User: Which surface of the putative pre-16S rRNA nuclease from Acidobacteriota does this 63-residue minibinder cover?

Target: MRWLGLDVGASRVGVAVGDEAEGVVTALDPLPFASPEELAHRVAALAAEQGCGAVALGVPRTRRGTSRGERRVAAVARALGQFPELSLVLVDETGTTAEAEARLRAAGVPRRRWPALVDGVAATILLEDVFASRRRGGLTSLT

Starting binder: MNIEIILKSRKDRVLIISIVGDGVSAPKNDPEIWVLAQSVKPDSDPFEVYLKFKKVWDKLEER

A model of the two together, with the target as the first chain:
């Protein structure tokens, strides 16, 4: 099954697409964030276009408890939850932005290009992490 | 709607809870997680569901 991965920022949404069976994940162009409802409609349309049945949404671990970031993700999750054809996956997210920056640095990408690329790379990492976690979860239970 | 929640441990453990229609897939060897999973309604707010499981999961990880 194909999946979309979303990394929701204040003004832009990082997007990736991947096939869980193949394990290949590709960054797509970011989406603008105008409102949770408009974003959810854009995501549903993109999912239909890409043949995706699931959407992974990263829930950031806030160190300072910022209510805006938390409210933004909560509103997006609620809006996406109103599309019955989609499976919504909420995943605990740790350090995806830092890892995205590390990947850009290792690839020799100039820092001036990072603002245009980092959201897509973070979304890729998010979706890769979802696939890895589901492989481990299928073989492991809490004991 | 189908909802899945993925929570990760710093020690490489993973908790996955799947809510499909009226069905819930959750580990039965943790009674607090299992009871919480049985309380999820089809029209529940996905983020509120996530927070409830996150709160319980974080307690378990402290131990």
């Amino acid at each position: 099954m194909r999946w979309l991965g979303l990394d929701v920022g204040a003004s832009r949404v990082g997007v990736a697409v991947g096939d869980e069976a193949e394990g290949v994940v590709t960054a797509l162009d970011p989406l603008p964030f105008a409102s949770p409802e408009e974003l959810a409609h854009r995501v549903a349309a993109l999912a239909a276009e890409q043949g995706c049945g699931a959407v992974a949404l990263g829930v950031p671990r806030t160190r300072r408890g910022t209510s805006r970031g938390e409210r933004r993700v909560a509103a997006v999750a609620r809006a996406l939850g109103q599309f019955p054809e989609l499976s919504l996956v909420l995943v605990d997210e740790t350090g995806t932005t830092a890892e995205a920056e590390a990947r850009l640095r290792a690839a020799g990408v100039p820092r001036r290009r990072w603002p245009a690329l980092v959201d897509g790379v973070a979304a890729t990492i998010l979706l890769e992490d979802v696939f890895a976690s589901r492989r481990r979860g299928g073989l492991t239970s809490l004991t | 709607m189908n909802i899945e929640i993925i929570l990760k441990s710093r020690k490489d453990r993973v908790l996955i809870i799947s809510i499909v229609g009226d069905g819930v897939s959750a580990p039965k060897n943790d009674p607090e997680i299992w009871v919480l999973a049985q309380s999820v309604k089809p029209d529940s707010d996905p983020f509120e569901v996530y927070l409830k499981f996150k709160k319980v999961w974080d307690k378990l990880e402290e131990r």

Model: It covers an exposed strand edge, target Leu88 to Asp92, and the flanking helices. The binder's first strand pairs with that edge, while its second helix lies against a hydrophobic patch around target Val59 and Val73. All structures and outcomes here are computed predictions, unconfirmed by experiment.

User: The first step is N29D+F47Y. Binder Asn29 grazes target Thr143, and Phe47, in the second helix, rests against target Val59, Glu70, Val73 and Ala74. What happens?

Model: Predicted affinity is about the same, so the starting design stays. Asp29 has no steady contact, and Tyr47 retains only target Ala74. The thinner contacts don't explain the even result.

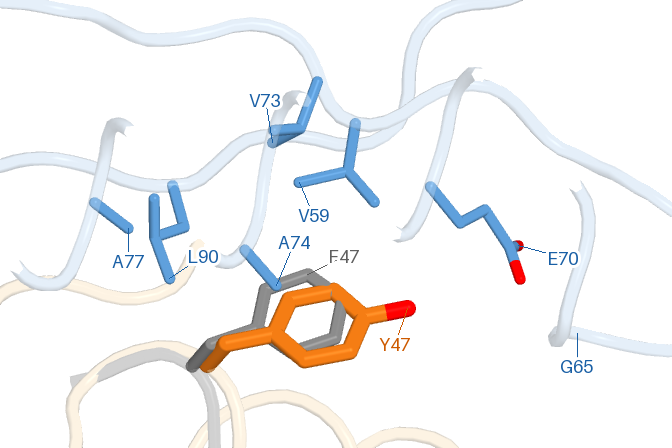
F47Y, with the old side chain gray, the new one orange, and target residues including Val59, Val73 and Ala74 blue. These views use one predicted model apiece and draw its polar contacts as dashes; some don't hold up in repeat predictions, and the text doesn't count them.

User: What about E4R+D45N? Binder Glu4 pairs with the target strand and forms a salt bridge to target Arg134; loop residue Asp45 brushes target Arg78.

Model: The design is far less likely to bind, by the model, and has no reliable placement. Arginine may turn attraction to target Arg134 into repulsion, though D45N could contribute.

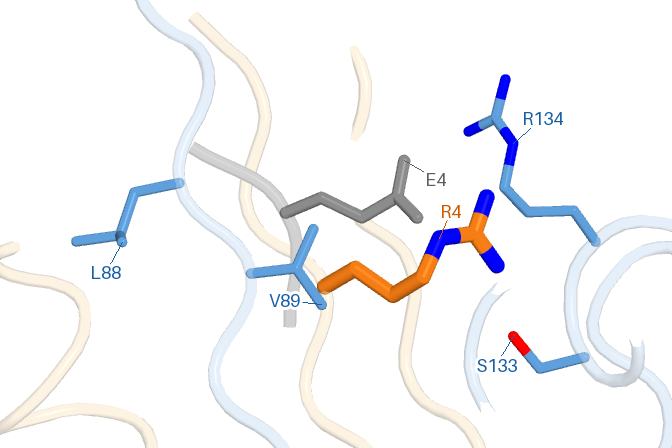
E4R beside target Leu88, Val89 and Arg134.

User: And I3L, where the binder's first strand only skims target Leu88?

Model: Predicted affinity increases, making this the best design so far. Leu3 nestles against target Leu88 and Leu90, probably because its different branching fits that hydrophobic face better.

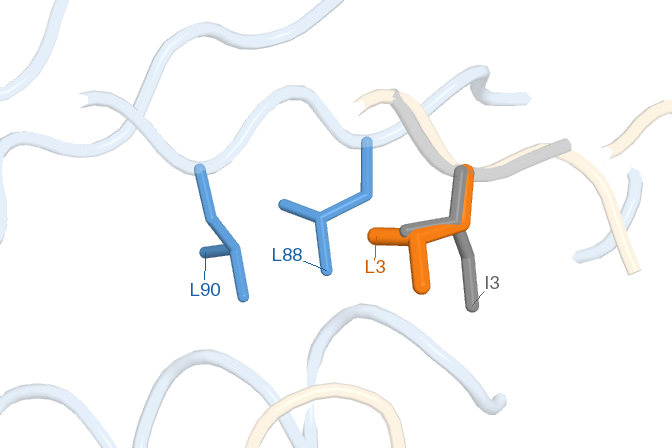
I3L with target Leu88 and Leu90.

User: Next is D22R+P27T, both in binder loops. Asp22 has no lasting contact, and Pro27 lightly meets target Ser141.

Model: Predicted affinity increases greatly, and both edits carry forward. Arg22 grazes target Thr143, Thr27 sits against target Gly137, and binder Ser18 gains target Leu139. The pair may accommodate the target's tail better, but neither edit can be credited alone.

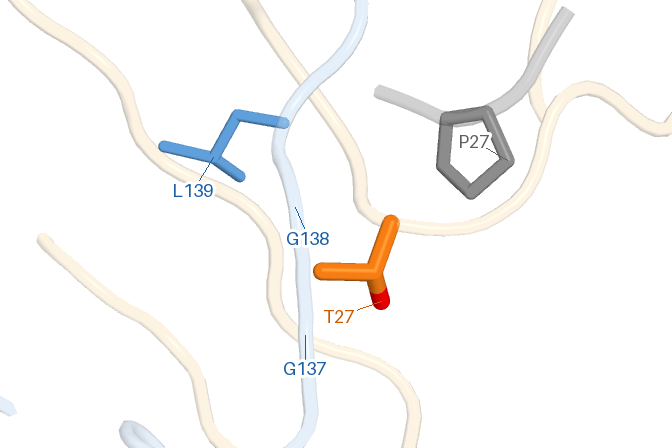
P27T near target Gly137 and Leu139, with the old binder overlaid on the new pose.

User: How does I6F+I33A fare? Binder Ile6 pairs with the target strand and contacts target Val89, Val91 and Val130. Ile33, in the first helix, just reaches target Leu142.

Model: By the model, it is much less likely to bind than the best design so far, and no dependable pose emerges. A phenyl ring may be too bulky among those valines, although I33A could also loosen the binder's fold.

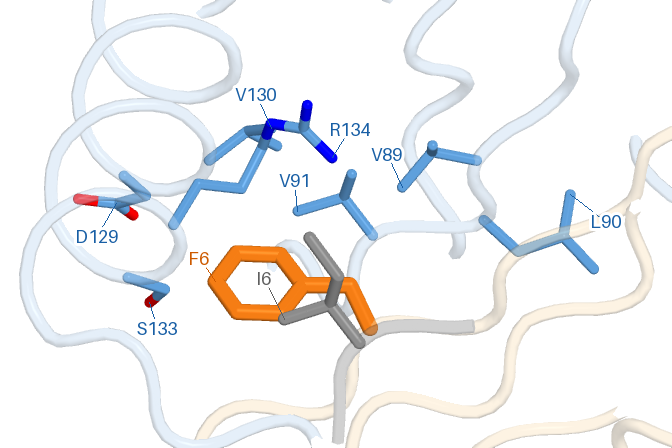
I6F among target Val89, Val91 and Val130.

User: What does I16R do alone? Ile16, on the binder's second strand, leans on target Arg134.

Model: Predicted affinity decreases, so isoleucine stays. Arg16 hydrogen-bonds to target Ser133 and reaches target Leu139, but brings positive charge near target Arg134. In this design, that repulsion and contacts lost elsewhere may outweigh the gains.

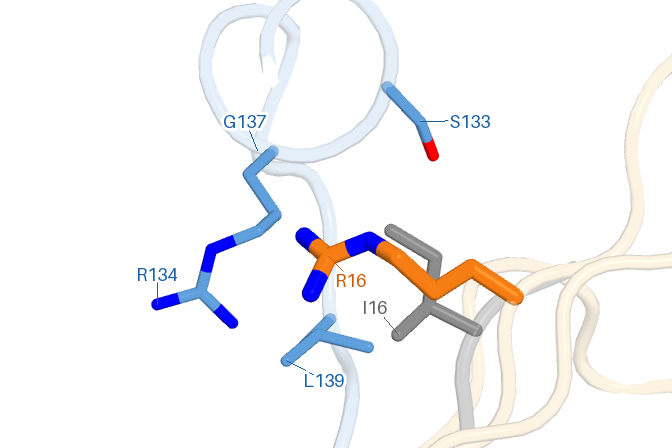
I16R beside target Ser133, Arg134 and Leu139.

User: And F47K, replacing the binder ring that covers target Val59, Val73 and Ala74?

Model: Predicted affinity decreases sharply, leaving the binder's position uncertain. Lysine probably suits this nonpolar patch poorly, since burying a charge is costly.

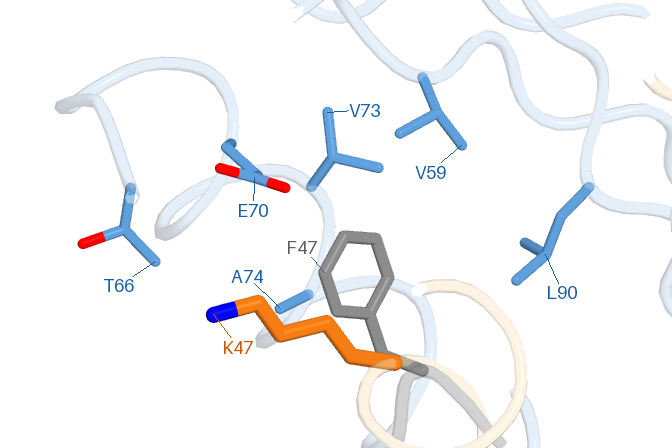
F47K with target Val59, Val73 and Ala74.

User: Consider V24L+Y50W. Val24, on the binder's third strand, makes backbone hydrogen bonds to target Leu142 and Thr143. Binder Tyr50 lies on target Val59 and Leu90 and hydrogen-bonds to target Asp92.

Model: This pair is far less likely to bind, by the model. Trp50 still covers the patch but lacks the hydrogen bond to target Asp92, and Leu24 loses target Thr143. Either loss could matter.

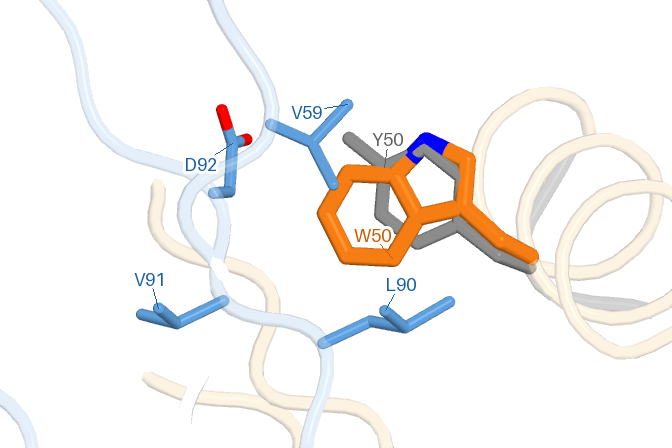
Y50W against target Val59, Leu90 and Asp92.

User: What about N2R? Binder Asn2 hydrogen-bonds to target Ser87 and pairs with the backbone of target Leu88.

Model: Predicted affinity hardly moves, and the edit is dropped. Arg2 keeps the pairing and exchanges the bond to target Ser87 for bonds to the backbone of target Pro84 and Glu85, plausibly an even trade.

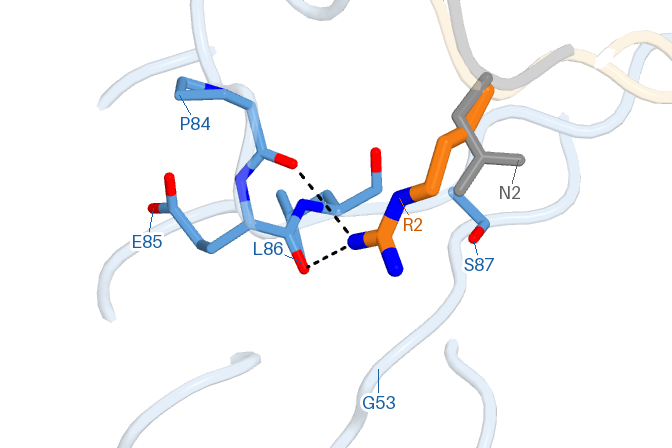
N2R near target Pro84, Glu85 and Ser87.

User: The next step is I5L+R10E+E32D. In the binder, first-strand Ile5 skims target Leu90, while loop Arg10 and helical Glu32 lack steady contacts.

Model: The result is more likely to bind, by the model, and becomes the best design so far. Leu5 settles onto target Leu90, Glu10 brushes target Arg61 and Arg63, and Asp32 stays unengaged. Closer packing and complementary charge may both help, though their shares are unknown.

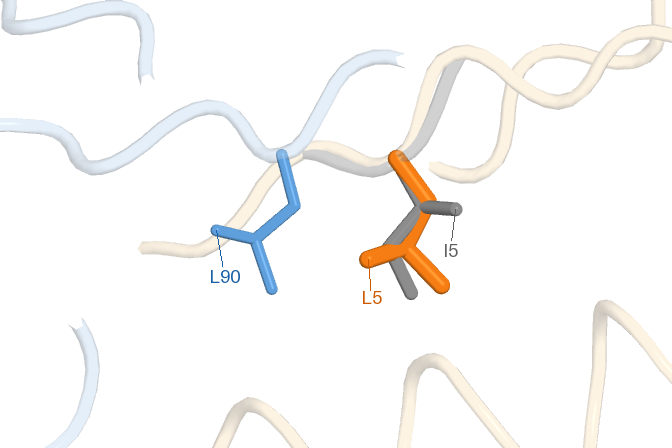
I5L beside target Leu90.

User: How about N2R+I16R+S25E? Binder Asn2 bonds to target Ser87 and Leu88, Ile16 contacts target Ser133 and Arg134, and third-strand Ser25 meets target Leu139.

Model: There is a large decrease in predicted affinity. Glu25 touches more of the target's tail, but Arg2 loses the hydrogen bonds and Arg16 sits near target Arg134. Frayed strand pairing and repulsion may act together.

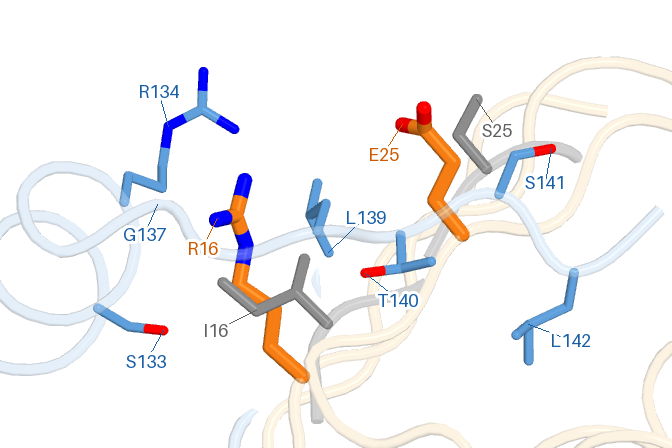
I16R and S25E with target Arg134, Leu139, Thr140 and Ser141.

User: And E4M+K8N+A26H? Binder Glu4 and Lys8 form salt bridges to target Arg134 and Asp129, respectively. Binder Ala26 pairs with target Thr140 and touches target Leu142.

Model: Predicted affinity decreases steeply, with no trustworthy arrangement of the complex. Removing both bridging charges is a plausible cause, and histidine might also crowd the tail.

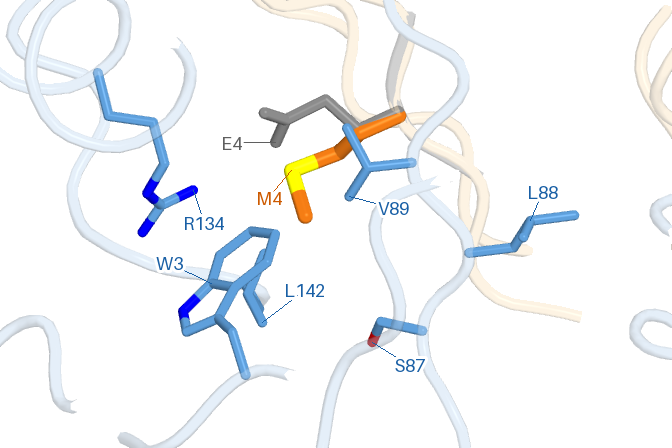
E4M near target Val89 and Arg134.

User: What follows from I16R+S18R? On the binder's second strand, Ile16 meets target Ser133 and Arg134, and Ser18 meets target Leu139.

Model: It is about as likely to bind, by the model, so neither edit is kept. Both arginines touch target Leu139, and Arg16 bonds to the backbone of target Gly137, perhaps offsetting their closeness to target Arg134.

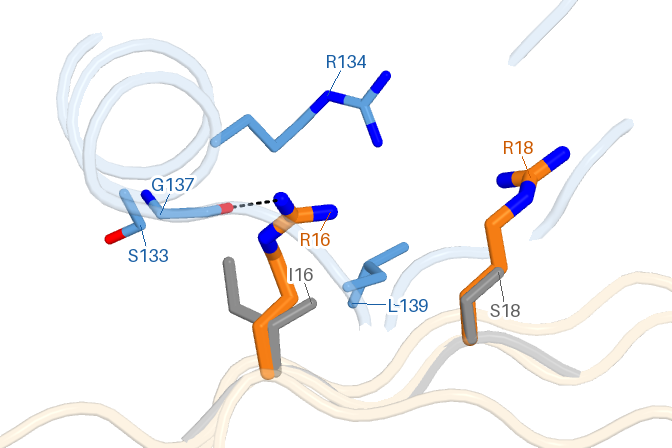
I16R and S18R around target Arg134, Gly137 and Leu139.

User: Take V24S+T27I+F47W. Binder Val24 holds target Leu142 and Thr143, Thr27 now touches target Leu139, and Phe47 covers target Val59, Val73 and Ala74.

Model: By the model, this variant is much less likely to bind, and its pose is too uncertain to read. Tryptophan may overfill the patch, or the other edits may disturb the hold on the tail.

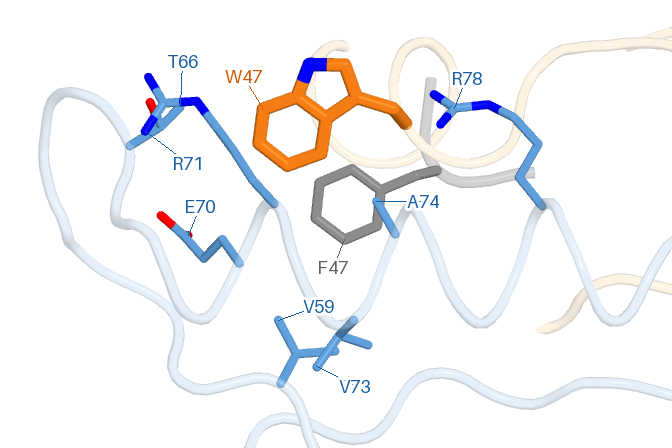
F47W with target Val59, Val73 and Ala74.

User: What about K8R+I16R? Binder Lys8 bridges to target Asp129 and lies along target Asp92 and Thr94; Ile16 rests on target Ser133 and Arg134.

Model: Predicted affinity stays level, and the best design so far stands. Arg8 loses the salt bridge and approaches target Arg61, while Arg16 again bonds to target Gly137 near Arg134. Gains and losses may cancel.

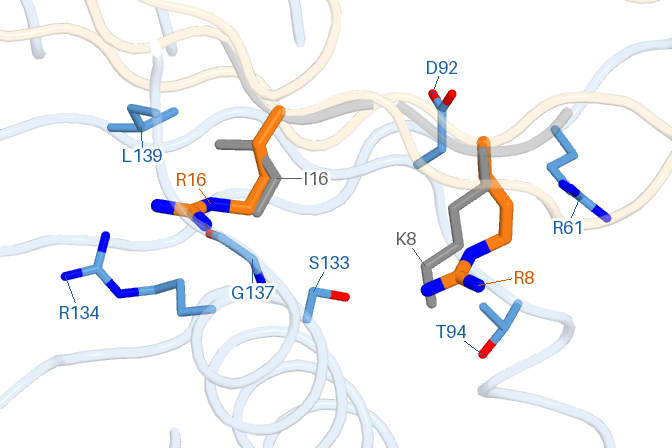
K8R and I16R with target Arg61, Asp92, Arg134 and Gly137.

User: And N2R+I33L+W34V? Binder Asn2 bonds to target Ser87 and Leu88. In the first helix, Ile33 grazes target Leu142, while Trp34 presses against it and bonds to its backbone.

Model: Little changes in predicted affinity, and none is adopted. Arg2 and Leu33 preserve the old contacts. Val34 still touches target Leu142 without the hydrogen bond, which seems dispensable in this combination.

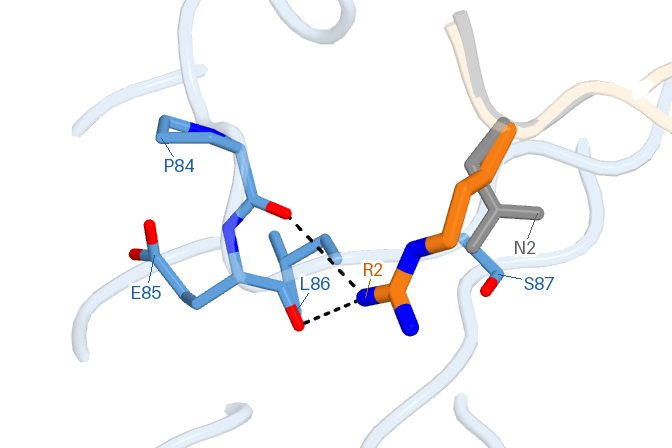
N2R beside target Leu86 and Ser87.

User: How does I6M+K8Q+V24A turn out? Binder Ile6 sits among target Val89, Val91 and Val130, Lys8 bridges to target Asp129, and Val24 pairs with target Leu142.

Model: Predicted affinity decreases greatly, and the binder cannot be placed with confidence. Losing a charge and two strand-favoring, branched side chains may weaken several anchors at once.

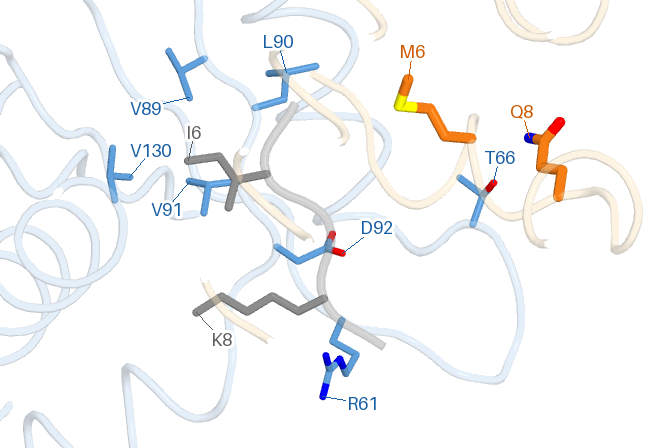
I6M and K8Q near target Val89, Val91 and Asp92, with the variant overlaid on the earlier pose.

User: What about K8R+W34V? Binder Lys8 contacts target Arg61, Asp92, Thr94 and Asp129, and Trp34 holds target Leu142.

Model: The combination is far less likely to bind, by the model. Arg8 keeps the salt bridge, Val34 lacks the bond to target Leu142, and binder Asn2 loses its bond to target Ser87. Both edits appear in earlier steps with little net effect, and the contacts don't clearly explain the difference.

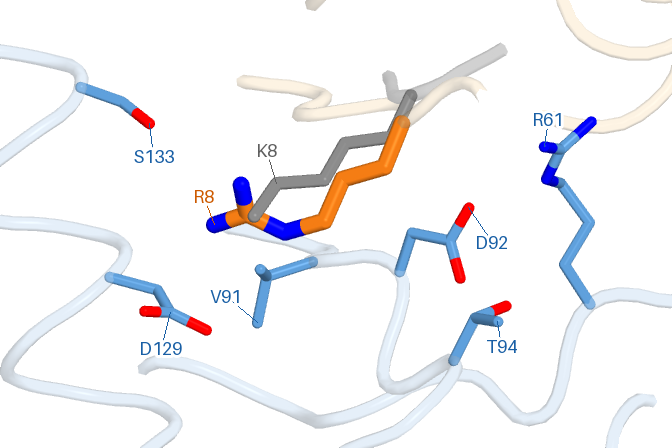
K8R among target Arg61, Asp92 and Asp129.

User: Which design is best overall?

Model: The one carrying I3L+I5L+R10E+D22R+P27T+E32D, whose predicted affinity is far above the start's and whose interface is modelled with confidence.

Final binder: MNLELILKSEKDRVLIISIVGRGVSATKNDPDIWVLAQSVKPDSDPFEVYLKFKKVWDKLEER

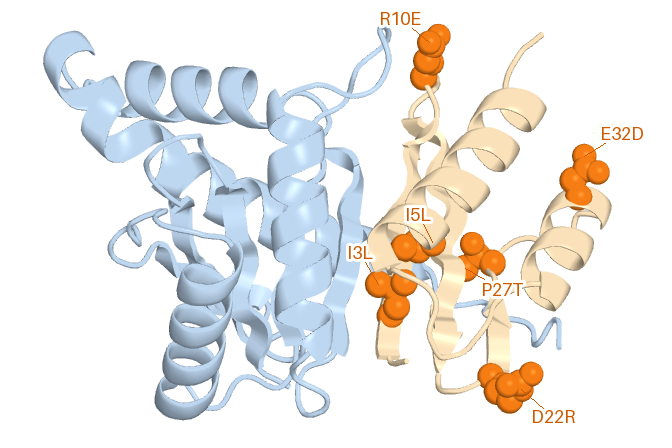
The final complex, with the target pale blue, the binder pale orange and side chains that differ from the start as orange spheres.

User: So what does this target want from a binder?

Model: The predictions favor a strand paired with target Leu88 to Asp92. On it, binder Leu3 and Leu5 meet the target's leucines, Ile6 fits among its valines, and Glu4 and Lys8 complement target Arg134 and Asp129. Of the retained edits, only I3L shows its benefit in isolation.

On the binder's second helix, they favor nonpolar Phe47 over target Val59 and Val73, and Tyr50 with its hydrogen bond to target Asp92. The target's tail is held by backbone pairing from binder Val24 and Ala26, with Thr27 and Trp34 alongside.

They argue against lysine at binder position 47 and show no gain from arginine at 2 or 16. More tentatively, since those edits come in groups, they discourage removing the salt bridges or putting bulkier rings at binder positions 6, 47 and 50.